The target is acyl carrier protein from Bacillota.

Target sequence: MVFEKVAQAIAQYKEMDTAAITLQTSFEELGLDSLDMVELIMTLEDSVGVQVEMEEQLRTVGEVVSLIEAAQK

Starting antibody Fv, with each chain numbered sequentially (H: marks heavy-chain residues, L: light-chain residues, and no prefix the target's): VH: EVQLVQSGAEVKEPGSSVKVSCKASGGTSGLRIISWVRQAPGQGLEWMGVIITLLRAANYAQKFQGRVTITADESTTTVYMELSSLRSDDTALYYCARRVNRFEVPPPGGRGFDPWGQGTLVTVSS VL: AIRMTQSPSSLSASVGDRVTITCRASQSIGNYLNWYQQKPGKAPKVLIYGASRLKSGVPSRFSGSGSGTDFTLTISRLQPEDFATYYCQQDTLIYTSFGGGTKVEIK

In silico complex, binder last:
Amino acid sequence: MVFEKVAQAIAQYKEMDTAAITLQTSFEELGLDSLDMVELIMTLEDSVGVQVEMEEQLRTVGEVVSLIEAAQK
Amino acid sequence: EVQLVQSGAEVKEPGSSVKVSCKASGGTSGLRIISWVRQAPGQGLEWMGVIITLLRAANYAQKFQGRVTITADESTTTVYMELSSLRSDDTALYYCARRVNRFEVPPPGGRGFDPWGQGTLVTVSS
Amino acid sequence: AIRMTQSPSSLSASVGDRVTITCRASQSIGNYLNWYQQKPGKAPKVLIYGASRLKSGVPSRFSGSGSGTDFTLTISRLQPEDFATYYCQQDTLIYTSFGGGTKVEIK
């Protein structure tokens, strides 16, 4: 659910296969900078219907998924 | 579709301040990343600053540092730009504009400002 | 701050002409350059993202090229509705700046 949304957003932007994206995939290896991550999180907030508080730099897809899932509770 | 609607034109005295509002509407949530850009009569576009609402952080062009303040009210989906110590050369059309989110445009997405507000004319009398 | 130098500041051309507008950055900005069109009394609208990517709905006669410091906007067959002022913009990070603009006048 959340992972699929995250993976789809990244795959669409990077024009890559969604299947190549895992929870361990890092933003550095995708060539995404800190502003990209802020924009990704803002898109996910709308798509999932949550509001998150970002306290630290996130490095992997899995960390973004965890942040969003925590906000759903 | 998101629309940015700005407050109406203002006439101000030199030395005073002006506060222009920019409200996001159109059924989508969030202000995201909003910049302010001004345009003096017959002149080009001049970027003033930006607010990143997720981070509650604003950044300003050096020319305006100390005179401009950009704030956001998430509950009303409104951004404000306040410019103080007004001078006659601050007479301009003031726009708000939303930075294009690269994850929301058809791929490959880019950056830039879309949409823009309709502009707010601020006239500083001589 | 990154200075953007745009040229020419104005030009006159006939319908059907090929028009070329250039923009130079004071330091390398990769492909983080956008092009806008602004008609009198209207807010600017983005034409091109990332140096060369045409926004959906923008006519294909518009194209962008370049990377690094030197960039070009081309209108291959100028139309009457292309009378406007064009701006480049660098946006490498949250700090951005615009070129001085190019006013295109139709003869």
């Amino acid at each position: 659910m959340v992972f699929e949304k995250v993976a789809q957003a990244i795959a669409q932007y990077k024009e890559m296969d969604t299947a190549a994206i895992t929870l361990q995939t890092s933003f550095e290896e995708l060539g995404l900078d800190s502003l990209d991550m802020v924009e990704l999180i803002m898109t996910l907030e709308d798509s999932v219907g949550v509001q998150v508080e970002m306290e630290e730099q996130l490095r992997t897809v899995g960390e973004v998924v965890s942040l969003i899932e925590a906000a759903q509770k | 579709e998101v629309q940015l609607v700005q407050s109406g034109a203002e006439v101000k005295e030199p030395g005073s301040s002006v506060k222009v509002s920019c409200k996001a509407s159109g059924g989508t949530s969030g202000l995201r990343i909003i910049s302010w850009v001004r345009q003096a009569p017959g002149q080009g576009l001049e970027w003033m600053g930006v607010i990143i609402t997720l981070l509650r952080a604003a950044n300003y062009a050096q020319k305006f540092q100390g005179r401009v303040t950009i704030t956001a009210d998430e509950s009303t989906t409104t951004v404000y730009m306040e410019l103080s110590s007004l001078r006659s050369d601050d007479t301009a059309l003031y726009y708000c504009a939303r930075r294009v989110n690269r994850f929301e445009v058809p791929p490959p997405g880019g950056r830039g400002f879309d949409p823009w507000g309709q502009g707010t004319l601020v006239t500083v009398s001589s | 701050a990154i200075r953007m130098t745009q040229s020419p500041s104005s030009l006159s051309a006939s319908v059907g002409d090929r028009v070329t507008i250039t923009c130079r950055a004071s330091q390398s900005i990769g492909n983080y350059l956008n092009w806008y069109q602004q008609k009198p009394g209207k807010a600017p609208k983005v034409l091109i993202y990332g140096a060369s990517r045409l926004k959906s709905g923008v006519p294909s006669r518009f194209s962008g090229s370049g990377s690094g410091t030197d960039f070009t906007l081309t209108i291959s067959r100028l139309q009457p509705e292309d009378f406007a002022t064009y701006y480049c913009q660098q946006d490498t990070l949250i700090y951005t700046s615009f070129g001085g603009g190019t006013k295109v006048e139709i003869k």

Every structure and every statement about binding that follows comes from computational prediction rather than measurement.

The first trial puts tyrosine in place of H:Leu54 and glycine in place of H:Arg102, and predicted affinity is higher. In CDR-H2, the tyrosine keeps the leucine's contacts with Val38, Ile41, Met42 and Met54, and also reaches Glu45 with a hydrogen bond. A phenol suits a nonpolar patch with an acidic rim. In CDR-H3, the glycine gives up the arginine's salt bridges to Asp33, Asp36 and Glu39 and its contact with Tyr13, while H:Pro107 leaves Gln12. The tyrosine's share of the gain cannot be separated from the glycine's. This variant becomes the incumbent, the best design so far and the base for further mutations.

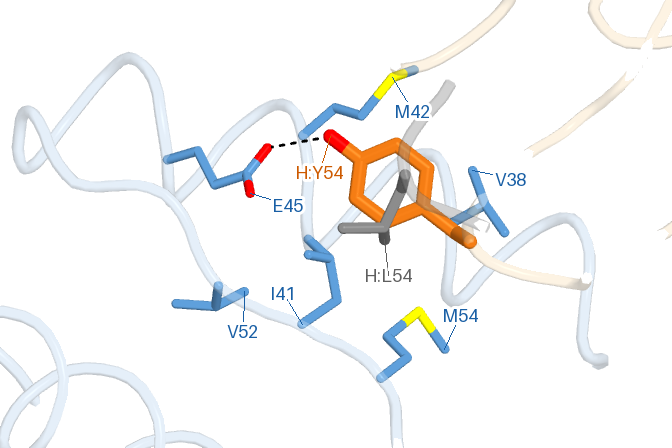
Tyrosine in place of H:Leu54 near Val38, Ile41, Met42, Glu45 and Met54, with the old side chain gray, the new one orange and target residues blue. Dashes in these pictures mark polar contacts in a single prediction; a bond that most other predictions lack is treated as absent in the text.

The second trial, with serine in place of H:Arg32 and phenylalanine in place of H:Val105, is expected to reduce affinity sharply. The variant has no reliable binding orientation. In the incumbent, the CDR-H1 arginine lies against Met42 and pairs with Glu45 and Asp46, whereas the CDR-H3 valine only grazes Gln12. Serine has neither the reach nor the charge of arginine, which makes it the likelier cause. Neither mutation is kept.

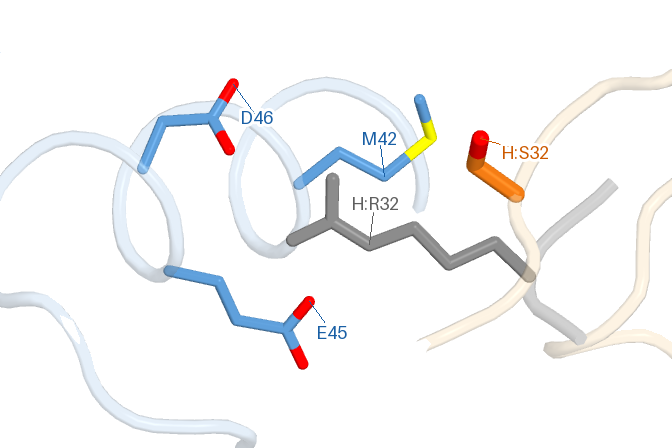
Serine in place of H:Arg32, with Met42, Glu45 and Asp46.

With leucine in place of H:Ser29 and arginine in place of H:Gly102, the third trial yields a poorer predicted binder. The serine in CDR-H1 brushes Gln51, but the leucine finds no lasting contact. The restored arginine meets Tyr13 and forms salt bridges to Asp36 and Glu39, yet H:Tyr54 loses its contact with Val38 and its hydrogen bond to Glu45. Charge pairing at one edge may come at the expense of fit elsewhere. The incumbent stands.

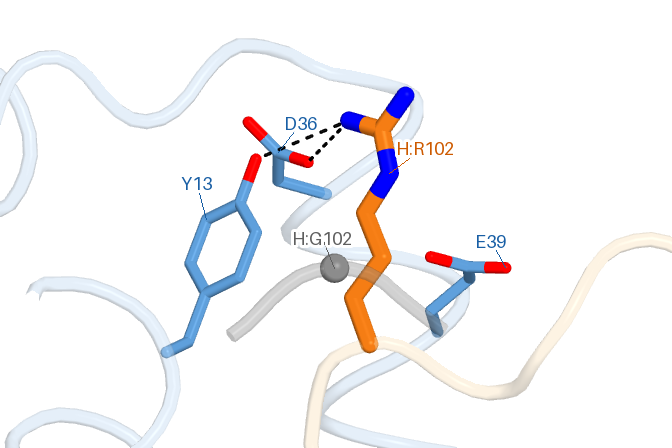
Arginine in place of H:Gly102, with Tyr13, Asp36 and Glu39, the old binder superimposed on the new pose.

The fourth trial takes lysine in place of H:Arg32 and isoleucine in place of L:Leu93, and predicted binding is reduced. Lysine retains Met42 and the salt bridge to Asp46 but lets go of Glu45. Its compact ammonium group is probably less able than a broad guanidinium to span neighboring carboxylates. In CDR-L3, the isoleucine extends the leucine's contact with Leu35 to Val38 and Glu39, but the pair is still set aside.

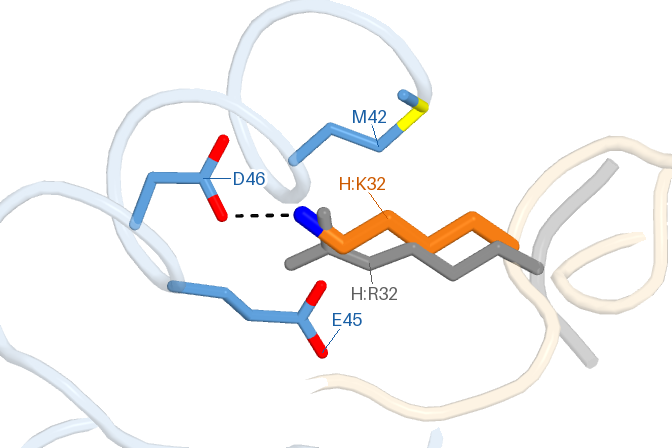
Lysine in place of H:Arg32, with Met42, Glu45 and Asp46.

In the fifth trial, lysine in place of H:Asn101 and tyrosine in place of H:Glu104 make predicted affinity much lower, and the model settles on no convincing complex. In the incumbent's CDR-H3, the asparagine touches Met42 and hydrogen-bonds to Asp46, and the glutamate rests on Thr43. Adding positive charge and removing negative charge might seem apt for an acidic target, but these larger side chains may not fit against its helix. Both are dropped.

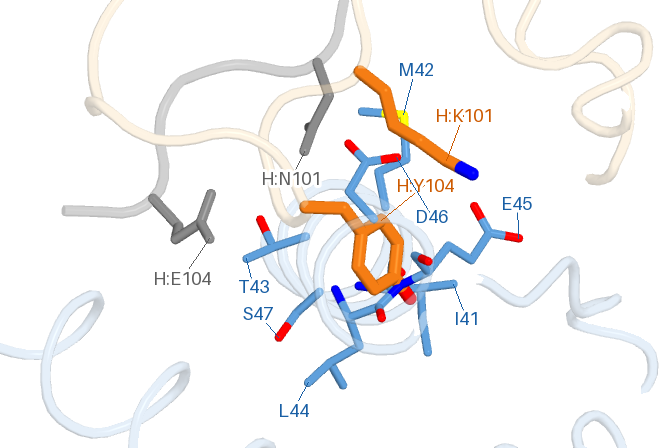
Lysine in place of H:Asn101 and tyrosine in place of H:Glu104 near Met42, Thr43 and Asp46, the variant superimposed on the earlier pose.

The sixth trial introduces proline in place of H:Gly30 and tryptophan in place of H:Phe103, and predicted binding is improved. The phenylalanine has no consistent contact in the incumbent. The larger indole lies against Ala9, Tyr13, Asp36, Glu39, Leu40 and Thr43 and hydrogen-bonds to the backbone of Ala9, while the residue's own backbone bonds to Glu39.

The proline forfeits the glycine's backbone hydrogen bond to Gln51, but its neighbors engage: H:Thr28 meets Val50, H:Ser29 meets Gln51, and H:Arg32 bonds to the backbone of Met42. A stiffer CDR-H1, the added aromatic surface or both could account for the gain. This variant is the new incumbent.

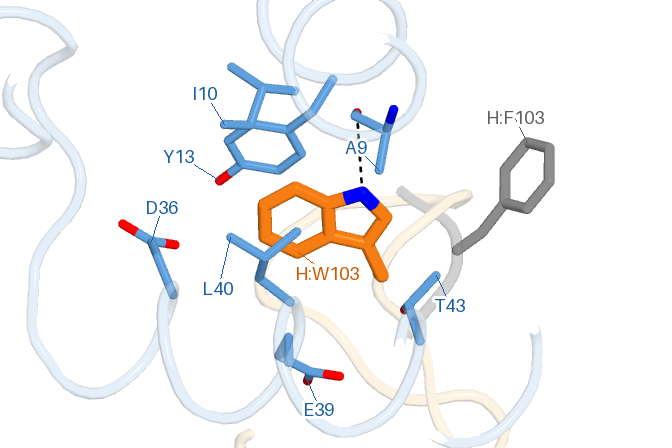
Tryptophan in place of H:Phe103 among Ala9, Tyr13, Asp36, Glu39, Leu40 and Thr43, the old binder superimposed on the new pose.

Histidine in place of H:Asn101 and tyrosine in place of H:Trp103, the seventh trial, give a better predicted binder. The asparagine here touches Met42 and hydrogen-bonds to Thr43. Histidine lies across Glu39, Met42 and Thr43 and bonds to both the side chain and the backbone of Thr43, as befits a compact ring that is flat yet polar. H:Leu55 also gains Ser34. The tyrosine merely skims Thr43, so the tryptophan's extensive contacts appear dispensable in this setting. Both mutations pass into the incumbent.

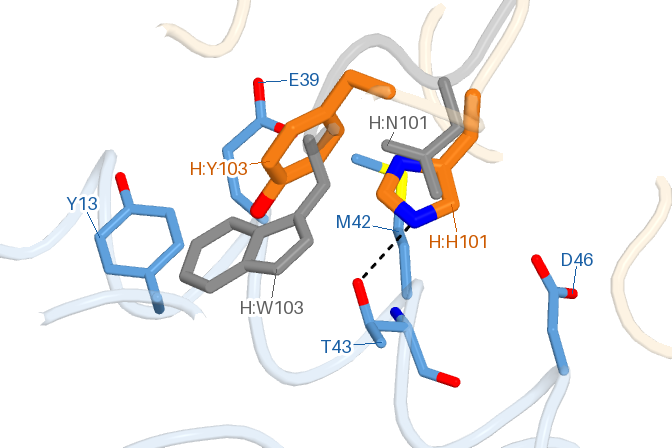
Histidine in place of H:Asn101 and tyrosine in place of H:Trp103, with Tyr13, Glu39, Met42, Thr43 and Asp46, the old binder superimposed on the new pose.

The eighth trial places tyrosine in place of H:Arg32 and asparagine in place of H:Arg56, and predicted affinity is far lower. No dependable bound structure emerges. The mutations remove the charges that pair with Glu45 and Asp46 from CDR-H1 and with Glu53 from CDR-H2. Neutral side chains can offer hydrogen bonds but cannot balance these acids, which plausibly explains the loss. Both arginines stay.

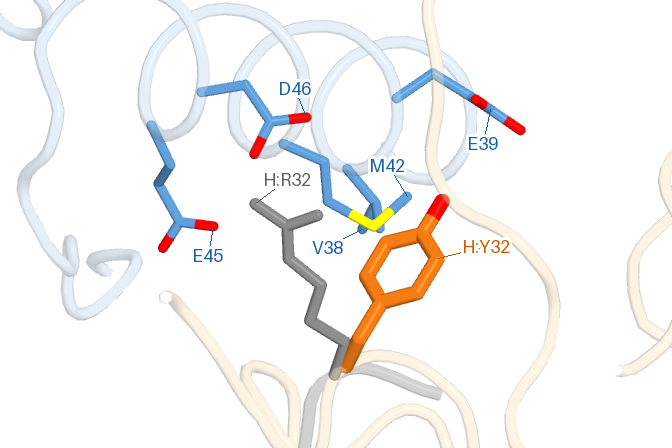
Tyrosine in place of H:Arg32 near Met42, Glu45 and Asp46, the variant superimposed on the earlier pose.

The ninth trial combines leucine in place of H:Ser29 with isoleucine in place of L:Leu93, giving a much poorer predicted binder. The isoleucine touches Leu35 and Glu39 just as its predecessor does, but CDR-H1 rearranges. H:Leu29 scarcely reaches Gln51, H:Thr28 loses Val50 and Gln51, and H:Arg32 moves its hydrogen bond from the backbone of Met42 to that of Val52. New contacts, H:Pro30 with Gln51 and a salt bridge from H:Arg111 to Glu39, do not compensate. A bulky residue at H:29 may sit badly against this target loop, though the contacts do not fully explain so large a drop. The incumbent is retained.

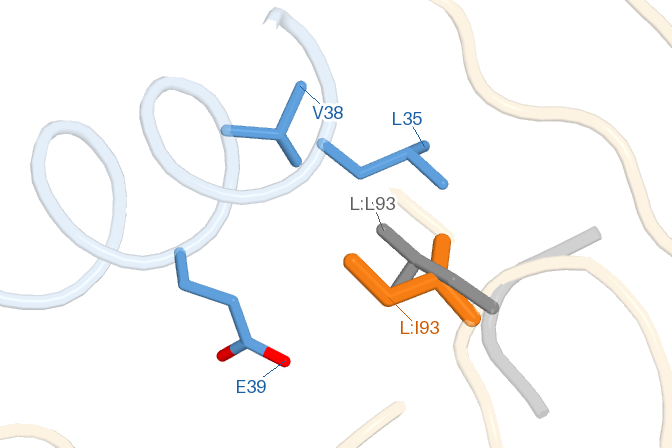
Isoleucine in place of L:Leu93, with Leu35, Val38 and Glu39.

Phenylalanine in place of H:Ile33 and methionine in place of H:Pro108, the tenth trial, are expected to reduce affinity greatly. The isoleucine in CDR-H1 rests on Met42, and the phenylalanine fails to hold that contact. In CDR-H3, methionine reaches Ala9, Gln12 and Thr43, where proline has no stable partner. The antibody shifts, gaining backbone hydrogen bonds while H:Thr28 and H:Ser29 lose their packing on the target loop. The new peripheral contacts seem a poor exchange for the original seating, and the variant is discarded.

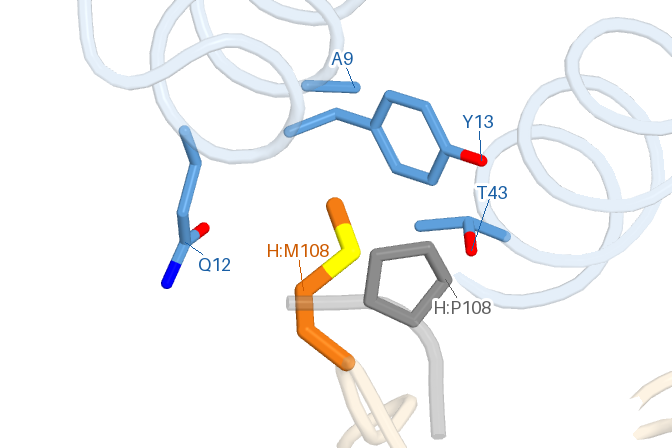
Methionine in place of H:Pro108, with Ala9, Gln12, Tyr13 and Thr43, the old binder superimposed on the new pose.

In the eleventh trial, with threonine in place of H:Ile33 and methionine in place of H:His101, predicted binding is strongly reduced and the orientation becomes uncertain. Both original residues lie on Met42. Threonine offers less nonpolar surface than isoleucine, and methionine cannot reproduce the histidine's hydrogen bonds to Thr43. Either loss could be responsible, and neither mutation is adopted.

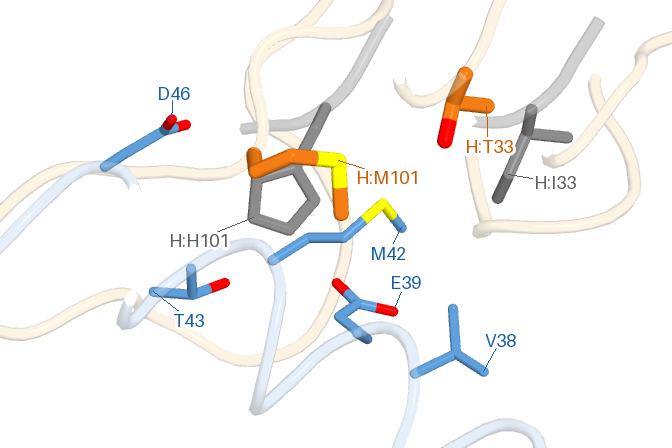
Threonine in place of H:Ile33 and methionine in place of H:His101, with Val38, Glu39, Met42, Thr43 and Asp46.

The twelfth trial has phenylalanine in place of H:Tyr54 and asparagine in place of L:Leu93. It is a far poorer predicted binder, with no trustworthy placement on the target. Phenylalanine keeps the ring but lacks the hydroxyl that bonds to Glu45, and asparagine puts a polar amide where leucine meets Leu35 and Glu39. Since the starting design docks with leucine at H:54, the missing hydroxyl may not be the whole story. The incumbent remains.

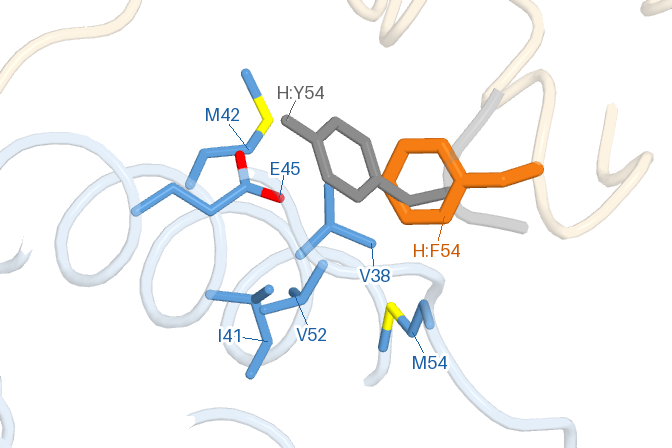
Phenylalanine in place of H:Tyr54, with Val38, Ile41, Met42, Glu45 and Met54.

The thirteenth trial uses leucine in place of both H:Val105 and H:Pro108, and predicted binding is essentially unchanged. Neither original residue holds a steady contact. H:Leu105 reaches Gln12 and Tyr13, while H:Leu108 stays clear of the target. This stretch of CDR-H3 seems to lie at the margin of the site, where extra nonpolar contact adds little. The incumbent keeps its place.

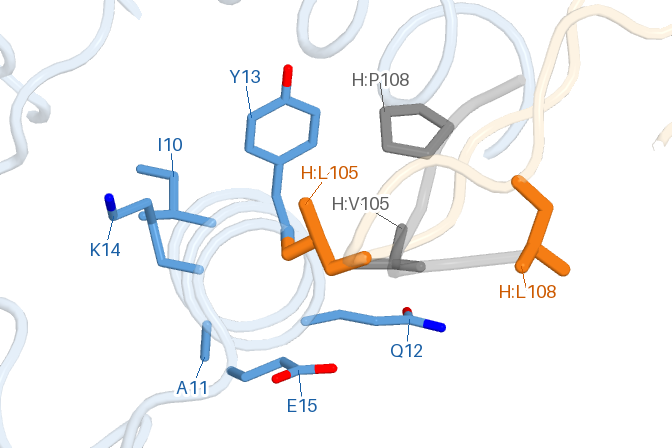
Leucine in place of H:Val105 and H:Pro108, near Gln12 and Tyr13.

With serine in place of H:Arg32 and asparagine in place of H:Tyr54, the fourteenth trial has much lower predicted affinity and no well-defined complex. The arginine and tyrosine converge on Met42 and Glu45. Short, neutral, polar replacements would leave the nonpolar patch uncovered and the adjacent acids unpaired. Both mutations are rejected.

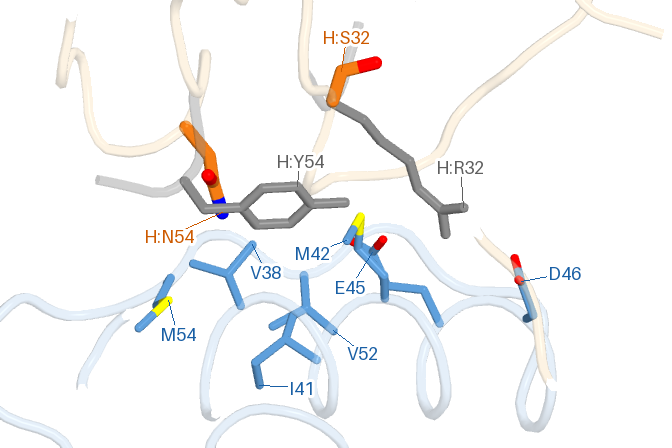
Serine in place of H:Arg32 and asparagine in place of H:Tyr54 near Met42, Glu45 and Asp46, the variant superimposed on the earlier pose.

The fifteenth trial, valine in place of H:Tyr54 with isoleucine in place of H:Val105, is expected to reduce affinity severely. The antibody cannot be placed with confidence. Valine is nonpolar, but probably too short to span the patch from Val38 to Met54, and it cannot hydrogen-bond to Glu45. H:Val105 has no regular contact to lose and has already tolerated leucine, so suspicion falls mainly on H:54. The incumbent holds.

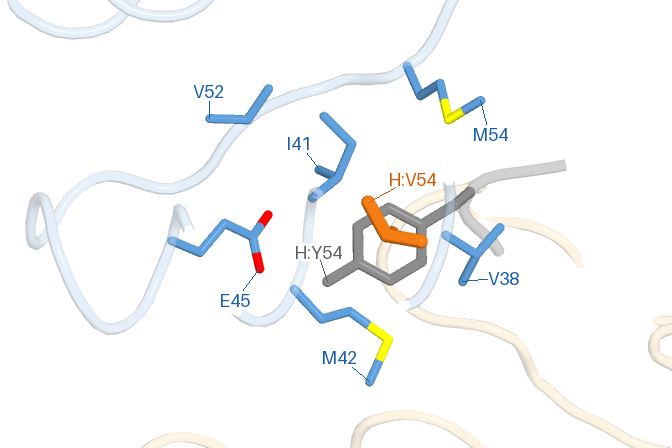
Valine in place of H:Tyr54, with Val38, Ile41, Met42, Glu45 and Met54.

The sixteenth trial pairs threonine in place of H:Ile33 with leucine in place of H:Pro106, and predicted binding is greatly reduced. Threonine only grazes Met42. The leucine's backbone hydrogen-bonds to Gln12, a contact the proline lacks, but the antibody shifts. Although H:Arg32, H:His101 and H:Pro108 pick up contacts, H:Ile52 leaves Val38, H:Tyr54 leaves Met42, and H:Arg32 loses its bond to the Met42 backbone. Weaker central packing, a looser CDR-H3 or both may be the cause. The variant is not carried forward.

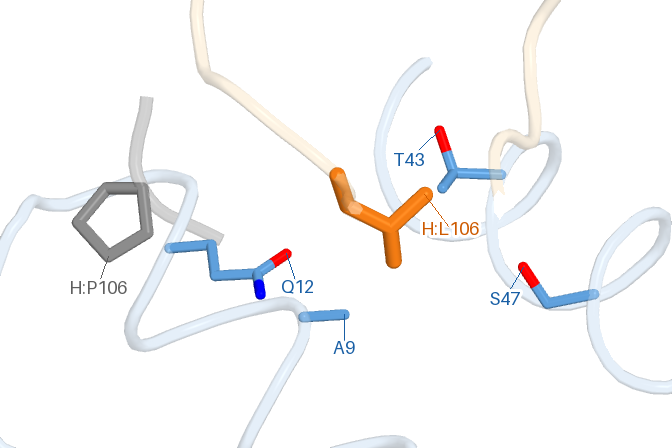
Leucine in place of H:Pro106, with Ala9, Gln12, Thr43 and Ser47, the old binder superimposed on the new pose.

In the seventeenth trial, glycine in place of H:Tyr54 and leucine in place of H:Val105 make a much poorer predicted binder that finds no credible docking position. Glycine removes the entire side chain that covers the nonpolar patch and bonds to Glu45. Because H:Leu105 appears without harm in the thirteenth trial, the loss of tyrosine is the probable cause. The incumbent is unaltered.

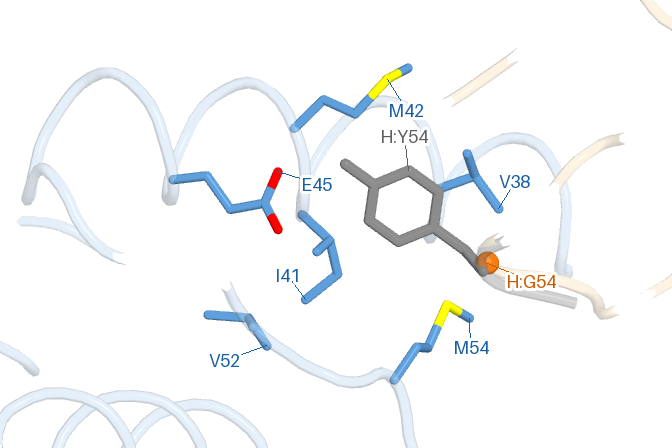
Glycine in place of H:Tyr54 near Val38, Ile41, Met42, Glu45 and Met54, the variant superimposed on the earlier pose.

The best design overall is that of the seventh trial, a far better predicted binder than the start, with a confidently modelled interface. It carries H:Pro30, H:Tyr54, H:His101, H:Gly102 and H:Tyr103.

Final design: VH: EVQLVQSGAEVKEPGSSVKVSCKASGGTSPLRIISWVRQAPGQGLEWMGVIITYLRAANYAQKFQGRVTITADESTTTVYMELSSLRSDDTALYYCARRVHGYEVPPPGGRGFDPWGQGTLVTVSS VL: AIRMTQSPSSLSASVGDRVTITCRASQSIGNYLNWYQQKPGKAPKVLIYGASRLKSGVPSRFSGSGSGTDFTLTISRLQPEDFATYYCQQDTLIYTSFGGGTKVEIK

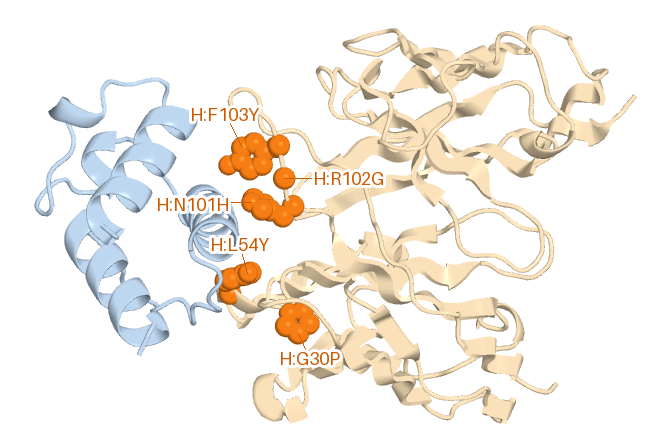
The final complex, with the target pale blue, the binder pale orange and the side chains that differ from the start as orange spheres.

For this target, the predictions favor a binder that covers the nonpolar patch of Val38, Ile41, Met42 and Met54 and pairs with the acids around it. The interface is carried by tyrosine at H:54, whose ring covers the patch and whose hydroxyl reaches Glu45; arginine at H:32, spanning Glu45 and Asp46; isoleucine at H:33, against Met42; and a compact hydrogen-bonding side chain at H:101, with histidine on Thr43 in the best design. Support comes from aliphatic residues at H:52, H:55, L:93 and L:94 over Val38 and Leu35, arginine at H:56 opposite Glu53, and small polar residues at H:28 and H:29 beside Val50 and Gln51.

Because the mutations come in pairs, each preference is an inference. The predictions weigh against shrinking H:Tyr54, replacing H:Arg32 even with lysine, putting an aromatic or polar residue at H:33, adding bulk at H:29, and placing a long flexible side chain at H:101. They give little reason to pursue contacts near Gln12 and Tyr13, or salt bridges from H:102, when the packing around Val38 and Met42 may suffer.